Designing a minibinder against a Rho termination factor-like N-terminal domain

The surface we are covering is a mostly helical stretch of a Rho termination factor-like N-terminal domain-containing protein. It has a hydrophobic middle, acidic side chains at both ends, and the chain's C-terminus alongside. Every structure and binding effect you meet here is a computational prediction, with no experimental measurement behind it.

The target sequence: MRKYEKMNQVYTVQEGSLLEAQLIADGFEEVIEDGQIAEILATYSLSEMTLAELKALAKEKGIEGYSTKSKDELLEVLNGQI

The starting binder, 93 residues long: SNKLVKYFWRKMKSGKDLENFIYENILSQLSPEDRKKVEDKFGGDIKKIIEEFEKAKSKKDKEKVIKKFVNLLLSILFFLLKMGISVLIILNN

Backbone model:
Amino acid sequence: MRKYEKMNQVYTVQEGSLLEAQLIADGFEEVIEDGQIAEILATYSLSEMTLAELKALAKEKGIEGYSTKSKDELLEVLNGQI
Amino acid sequence: SNKLVKYFWRKMKSGKDLENFIYENILSQLSPEDRKKVEDKFGGDIKKIIEEFEKAKSKKDKEKVIKKFVNLLLSILFFLLKMGISVLIILNN
Repeated sequence: MRKYEKMNQVYTVQEGSLLEAQLIADGFEEVIEDGQIAEILATYSLSEMTLAELKALAKEKGIEGYSTKSKDELLEVLNGQI
Repeated sequence: SNKLVKYFWRKMKSGKDLENFIYENILSQLSPEDRKKVEDKFGGDIKKIIEEFEKAKSKKDKEKVIKKFVNLLLSILFFLLKMGISVLIILNN
């Protein structure tokens, strides 16, 4: 579930739903809550890594086929490991 | 990153709040050895940002310091990831 706000209106919607897409299109902005900050910071810090650094991290985590993966593939695989 | 800056701008009212966030959510969760590594690499930057926030006179200047604080946080977490430390575990305590 994600929370969106614009002015005095607040909505909580399912991630990836049509409703979420409509809110984004209507200019609503996602609200970060205290329970989300850890995941968002972890995700952002991982995305700052280079491809070479992501490969090294994947190697340390025992991810098979890490050397042939793209940056996006490595980010997706590593998202639950950090 | 604009969402992160907005979040921390709403939460951080003094240099003590910045210091408490780093200590309570990062440093206190690390082994003494890992904490020393973070303090050795980032301790000066942490102190500088706290001082800058306290010295900033305008809302605009304080907001700029919050942007620097977010970038510093991400750098610290990136450093922890490179050391093999689970950032999600650290931040969820």

The binder's helix 1 runs from target E29, E30 and D34 across I32, I37, L41 and Y44. Helix 4 continues toward target M49 and E53, while helix 5 and the loop before it meet target A38, A42 and the terminal I82. Each step edits the best design so far, which we call the template. Edits always name binder residues.

1. We begin with L77Y and V87M. In helix 4, L77 rests on target L41; in helix 5, V87 rests on target A42. The bottom line on this pair is essentially unaffected binding in the prediction, so the template stays. Both larger side chains reach further, Y77 adding target A42 and M87 adding I82. But binder S86 and L88 lose their hydrogen bonds to the target I82 backbone, so gains and losses may cancel.

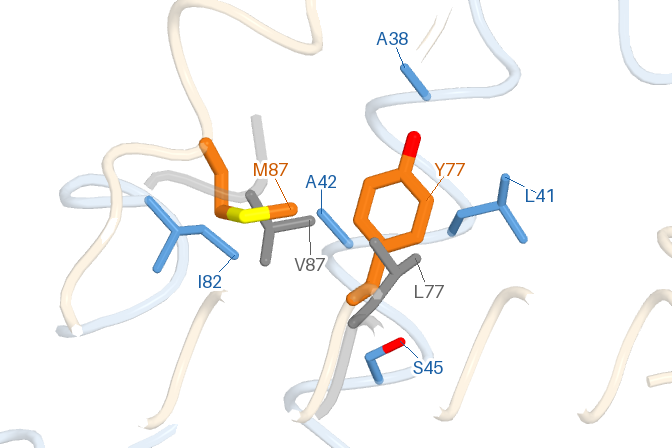
L77Y and V87M near target L41, A42 and I82, with old side chains gray, new ones orange and target residues blue. Throughout, dashed lines are the polar contacts of just the one model drawn; the text follows the consensus of the predictions, so the two can differ.

2. Now take L74V and N92Q. L74, in helix 4, lies against target Y44, and N92, in helix 5, only grazes target A38. The variant shows poorer predicted binding and is set aside. It has no reliable placement on the target, so we cannot read its contacts. Valine branches close to the backbone and is less comfortable in a helix than leucine, which may matter, but either edit could be responsible.

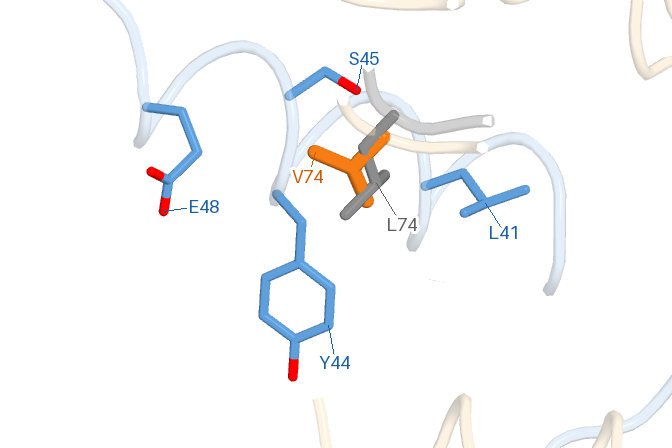
L74V with target L41, Y44, S45 and E48.

3. K3M changes a helix 1 lysine that forms a salt bridge with target E30 and leans on I32. This variant is predicted to be affinity-lowering, and we leave it behind. Its position on the target is uncertain. Methionine keeps a long, flexible chain but cannot pair with glutamate, so the missing charge is the likely cost.

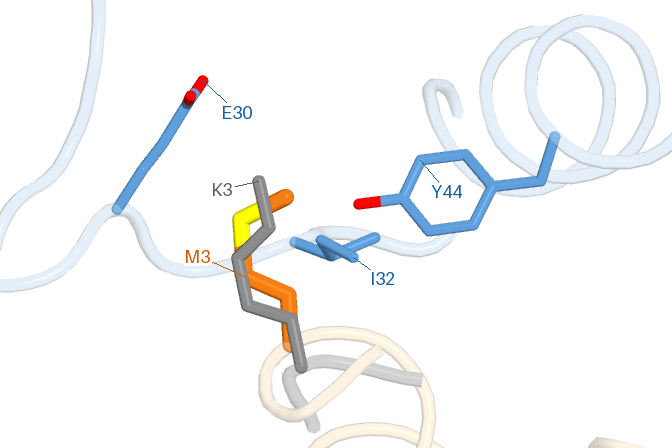
K3M with target E30, I32 and Y44.

4. F21Y adds a hydroxyl to a helix 2 ring that just brushes target L41. Compared with the template, it produces tighter modelled binding, and we carry it forward. Y21 lightly touches target I37 as well as L41. Such faint contacts do not really explain the gain.

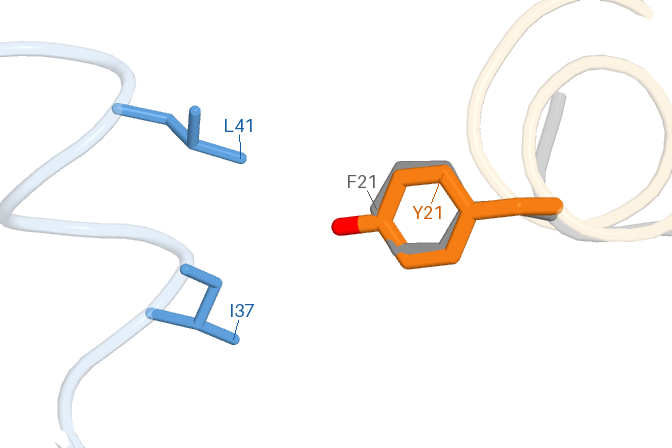
F21Y with target I37 and L41.

5. Next come L4D and S86W. L4, in helix 1, nestles among target I32, I40, L41 and Y44, while loop residue S86 hydrogen-bonds to the target I82 backbone. With these edits, the interaction is predicted to be strongly disfavored, and the template stands. No dependable complex emerges. Aspartate would bury a charge among hydrophobic groups, and tryptophan puts a large ring where a small hydroxyl sat. Both are plausible causes, and this step cannot separate them.

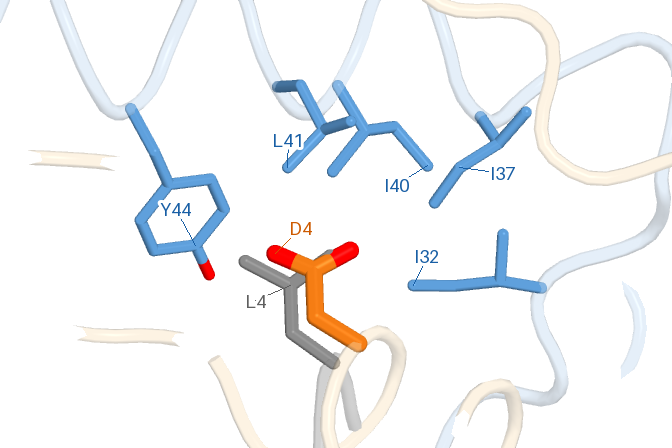
L4D, laid onto the earlier design's pose, with target I32, I37, I40, L41 and Y44.

6. Consider S1I with L91A. S1, at the binder's N-terminus, touches target Y44, and L91, in helix 5, covers target A38 and L41. Relative to the template, the pair makes the computed interaction much weaker, so neither is kept. The binding arrangement is unresolved. Alanine probably leaves a gap over the hydrophobic surface, though the isoleucine may contribute to the loss too.

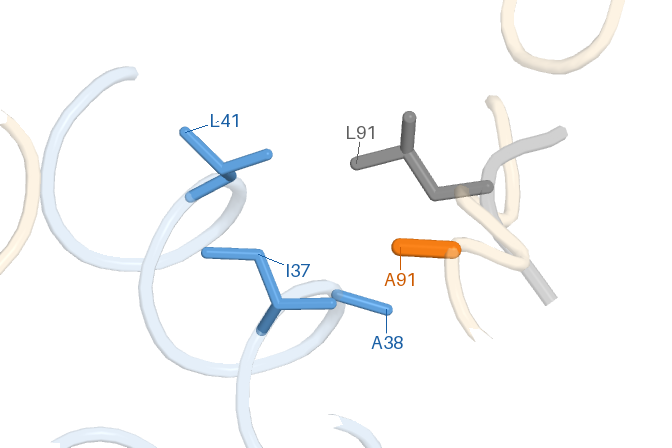
L91A, laid onto the earlier design's pose, with target I37, A38 and L41.

7. Y7G and F78W alter two aromatic residues. Y7, in helix 1, lies on target I32 and I37 and hydrogen-bonds to D34; F78, in helix 4, meets target E48, M49 and E53. The predicted bottom line is far poorer binding, and we discard both. There is no trustworthy structure to inspect. Glycine removes the ring's packing and tends to loosen a helix, while tryptophan may crowd an acidic edge. Either could account for the result.

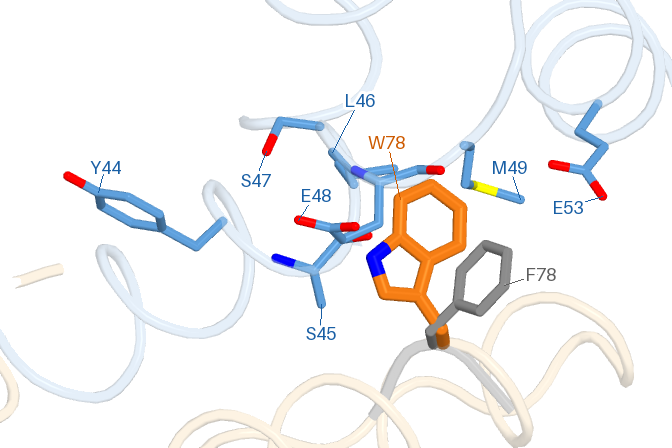
F78W, laid onto the earlier design's pose, with target Y44, E48, M49, E53 and their neighbors.

8. S86A, on its own, removes the loop hydroxyl that bonds to the target I82 backbone. The variant shows poorer binding in the model and is dropped. Its docking is uncertain. The lost hydrogen bond is the obvious suspect, but remember that step 1 lost it without a net penalty. Perhaps added packing compensated there, or perhaps serine also helps shape the loop.

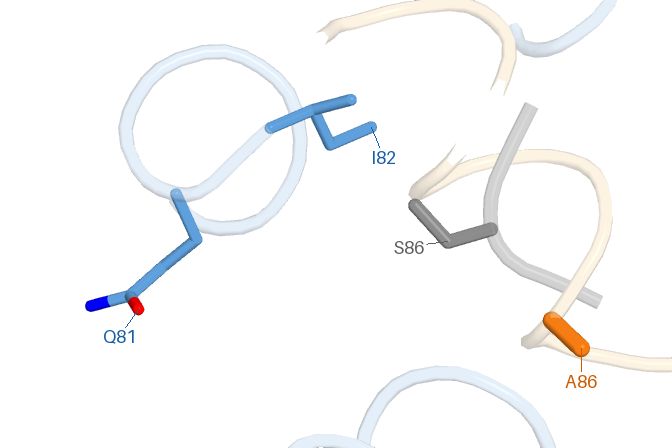
S86A with target Q81 and I82.

9. F78K replaces the ring beside target E48, M49 and E53 with a flexible, positive side chain. The prediction marks it as strongly affinity-enhancing, and it joins the template. K78 still lies along target E48 and M49 and now forms a salt bridge with E53. Nearby, binder L74, L77 and K82 gain packing on target E48, S45 and E53, respectively. Lysine may suit this acidic edge better, and removing the ring may let helix 4 settle closer.

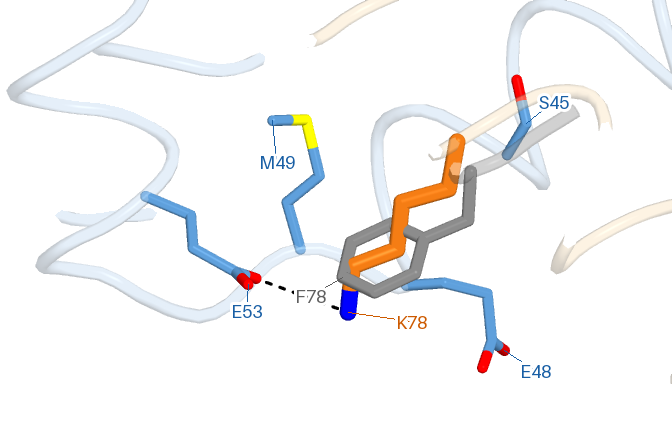
F78K with target S45, E48, M49 and E53.

10. Y7F removes just the hydroxyl that bonds to target D34, from the ring lying on I32 and I37. Compared with the template, it produces about equivalent predicted binding, so we keep tyrosine. F7 retains the packing on both target isoleucines and loses the hydrogen bond. That suggests the ring does most of the work here.

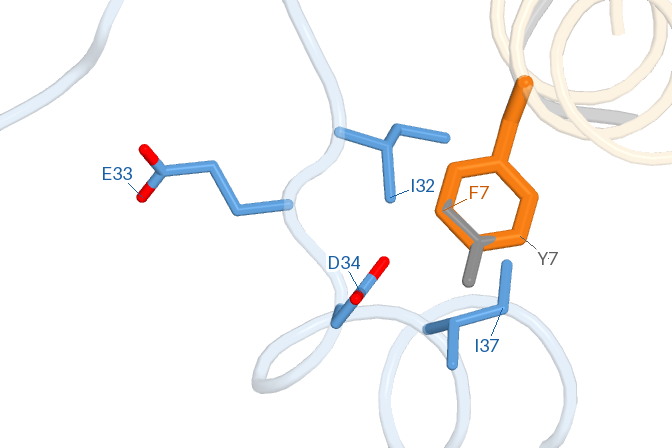
Y7F with target I32, E33, D34 and I37.

11. We turn to K6R and L81M. K6, in helix 1, forms a salt bridge with target E29; L81, in helix 4, contacts target S45, L46 and I82. Under this variant, the interaction is expected to be favored, and both edits go forward. R6 keeps the bridge, packs against target E29 and hydrogen-bonds to the E30 backbone. M81 extends its contacts to target A42 and M49. Arginine offers more hydrogen-bond donors and methionine a longer, adaptable chain, so both could help, but we cannot divide the credit.

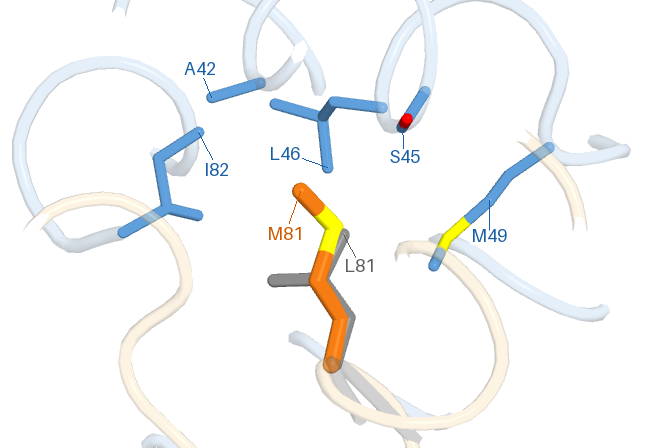
L81M with target A42, S45, L46, M49 and I82.

12. K82L changes a helix 4 lysine that rests against target E53 and forms a salt bridge with it. Relative to the template, the modelled interaction is neither clearly stronger nor weaker, and lysine stays. L82 gives up the bridge but touches target M49 as well as E53. The extra packing may offset the lost charge, especially with binder K78 available to pair with E53.

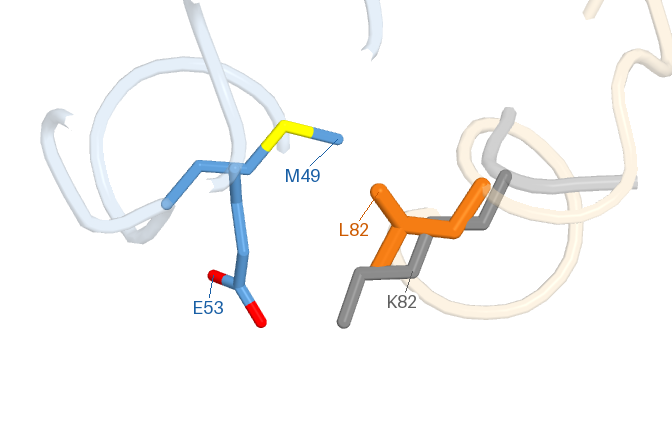
K82L with target M49 and E53.

13. Now we have Y7M and L88Y. Y7 contacts target I32, D34 and I37, while L88, in helix 5, sits among target A38, E39, A42 and I82. The bottom line is much poorer computed binding, so the template is unchanged. The model cannot settle how this binder sits. Methionine lacks the flat ring that tyrosine and phenylalanine share at position 7, and a rigid tyrosine may not fit at 88. Neither effect is isolated.

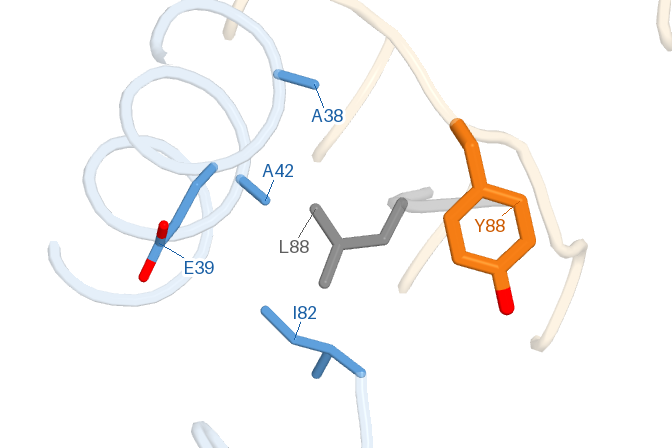
L88Y, laid onto the earlier design's pose, with target A38, E39, A42 and I82.

14. K62R swaps one positive residue for another at a helix 4 position with no consistent target contact. The variant shows essentially unchanged predicted binding and is not adopted. R62 makes no lasting contact either, so the swap probably changes little that the target can feel.

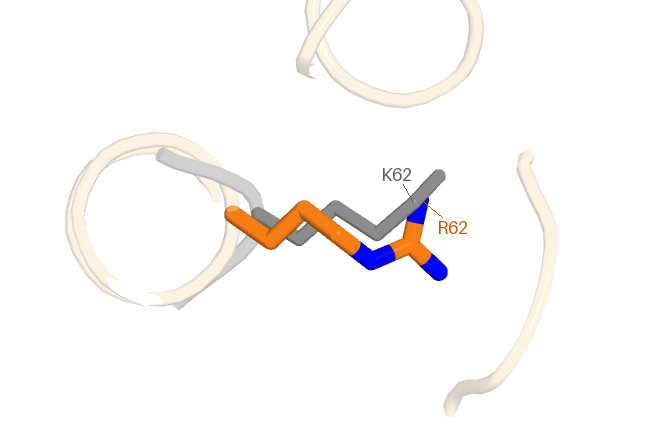
K62R, with no target residue close enough to be drawn.

15. K78V puts a short hydrophobic residue in place of the lysine that touches target M49 and bridges to E53. It is predicted to be roughly affinity-preserving, and K78 remains. V78 packs on target S45 and M49 without a salt bridge, and binder L74 and M81 shed some contacts. This refines our reading of step 9: the gain there may owe more to removing the bulky ring than to adding a charge.

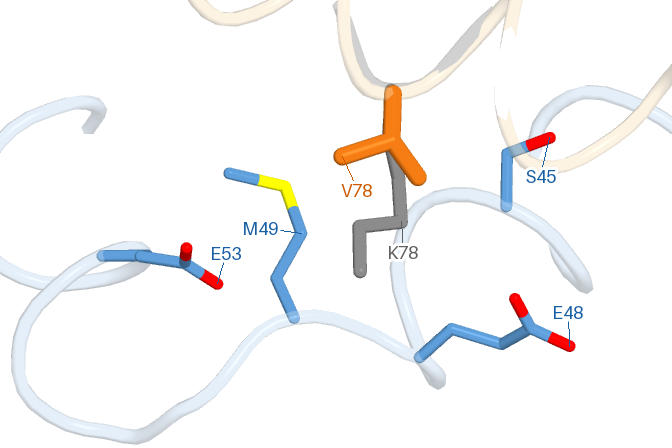
K78V with target S45, E48, M49 and E53.

16. Take L74S with L88M. L74 touches target L41, Y44, S45 and E48, and its backbone hydrogen-bonds to S45; L88 lies among target A38, E39, A42 and I82. Compared with the template, the pair produces tighter predicted binding, and we adopt both. S74 touches only target Y44 and S45. M88 loses target A42 but gains a backbone-to-backbone hydrogen bond with I82. Binder L73 and L77 pick up target L41 and S45, respectively, while binder F8 leaves L41 and K78 loses its salt bridge. The smaller serine and flexible methionine may let the helices reseat, although neither edit can claim the gain alone.

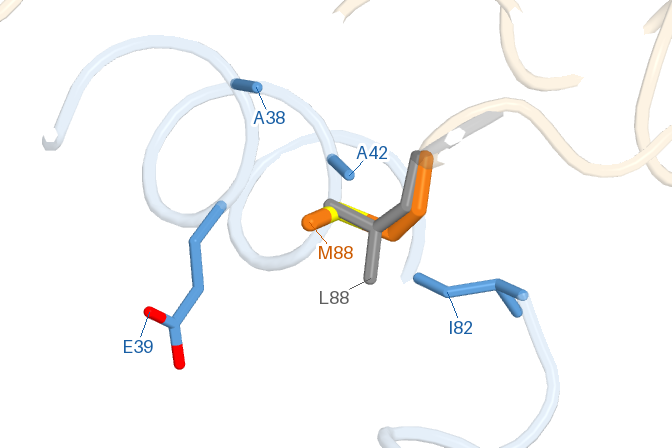
L88M with target A38, E39, A42 and I82.

The best design overall is the one from step 16, carrying K6R, F21Y, L74S, F78K, L81M and L88M. It is predicted to bind far better than the starting design, and its interface is modelled with confidence.

Its sequence: SNKLVRYFWRKMKSGKDLENYIYENILSQLSPEDRKKVEDKFGGDIKKIIEEFEKAKSKKDKEKVIKKFVNLLSSILKFLMKMGISVMIILNN

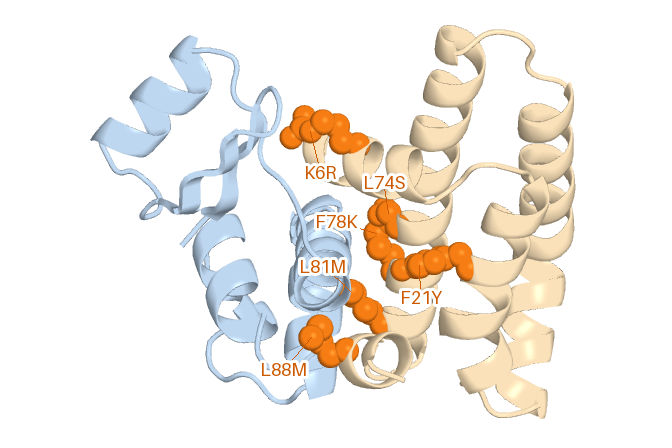
The whole final complex, with the target pale blue, the binder pale orange and side chains that differ from the start shown as orange spheres.

So what does this target want from a binder? At the acidic end by target E29 and E30, the predictions favor positive side chains: lysine at binder position 3 and arginine at 6, with binder R10 and K11 pairing with target E5 and D34. Over the hydrophobic middle, they favor leucine at 4, 77 and 91 and an aromatic ring at 7, whose hydroxyl is optional. Tyrosine is preferred to phenylalanine at 21, for unclear reasons.

Near target M49 and E53, the predictions favor lysine or valine over phenylalanine at binder position 78, and accept lysine or leucine at 82. Around the target's terminal I82, they favor serine at 86 and flexible methionines at 81 and 88. The methionines, like R6 and S74, are supported only as members of pairs.

The clearest things to avoid, by these predictions, are removing the charge at 3, removing the hydroxyl at 86 and keeping the phenyl ring at 78. Paired edits add less certain warnings against a charge at 4, losing the ring at 7, valine at 74, alanine at 91, and large aromatics at 86 or 88.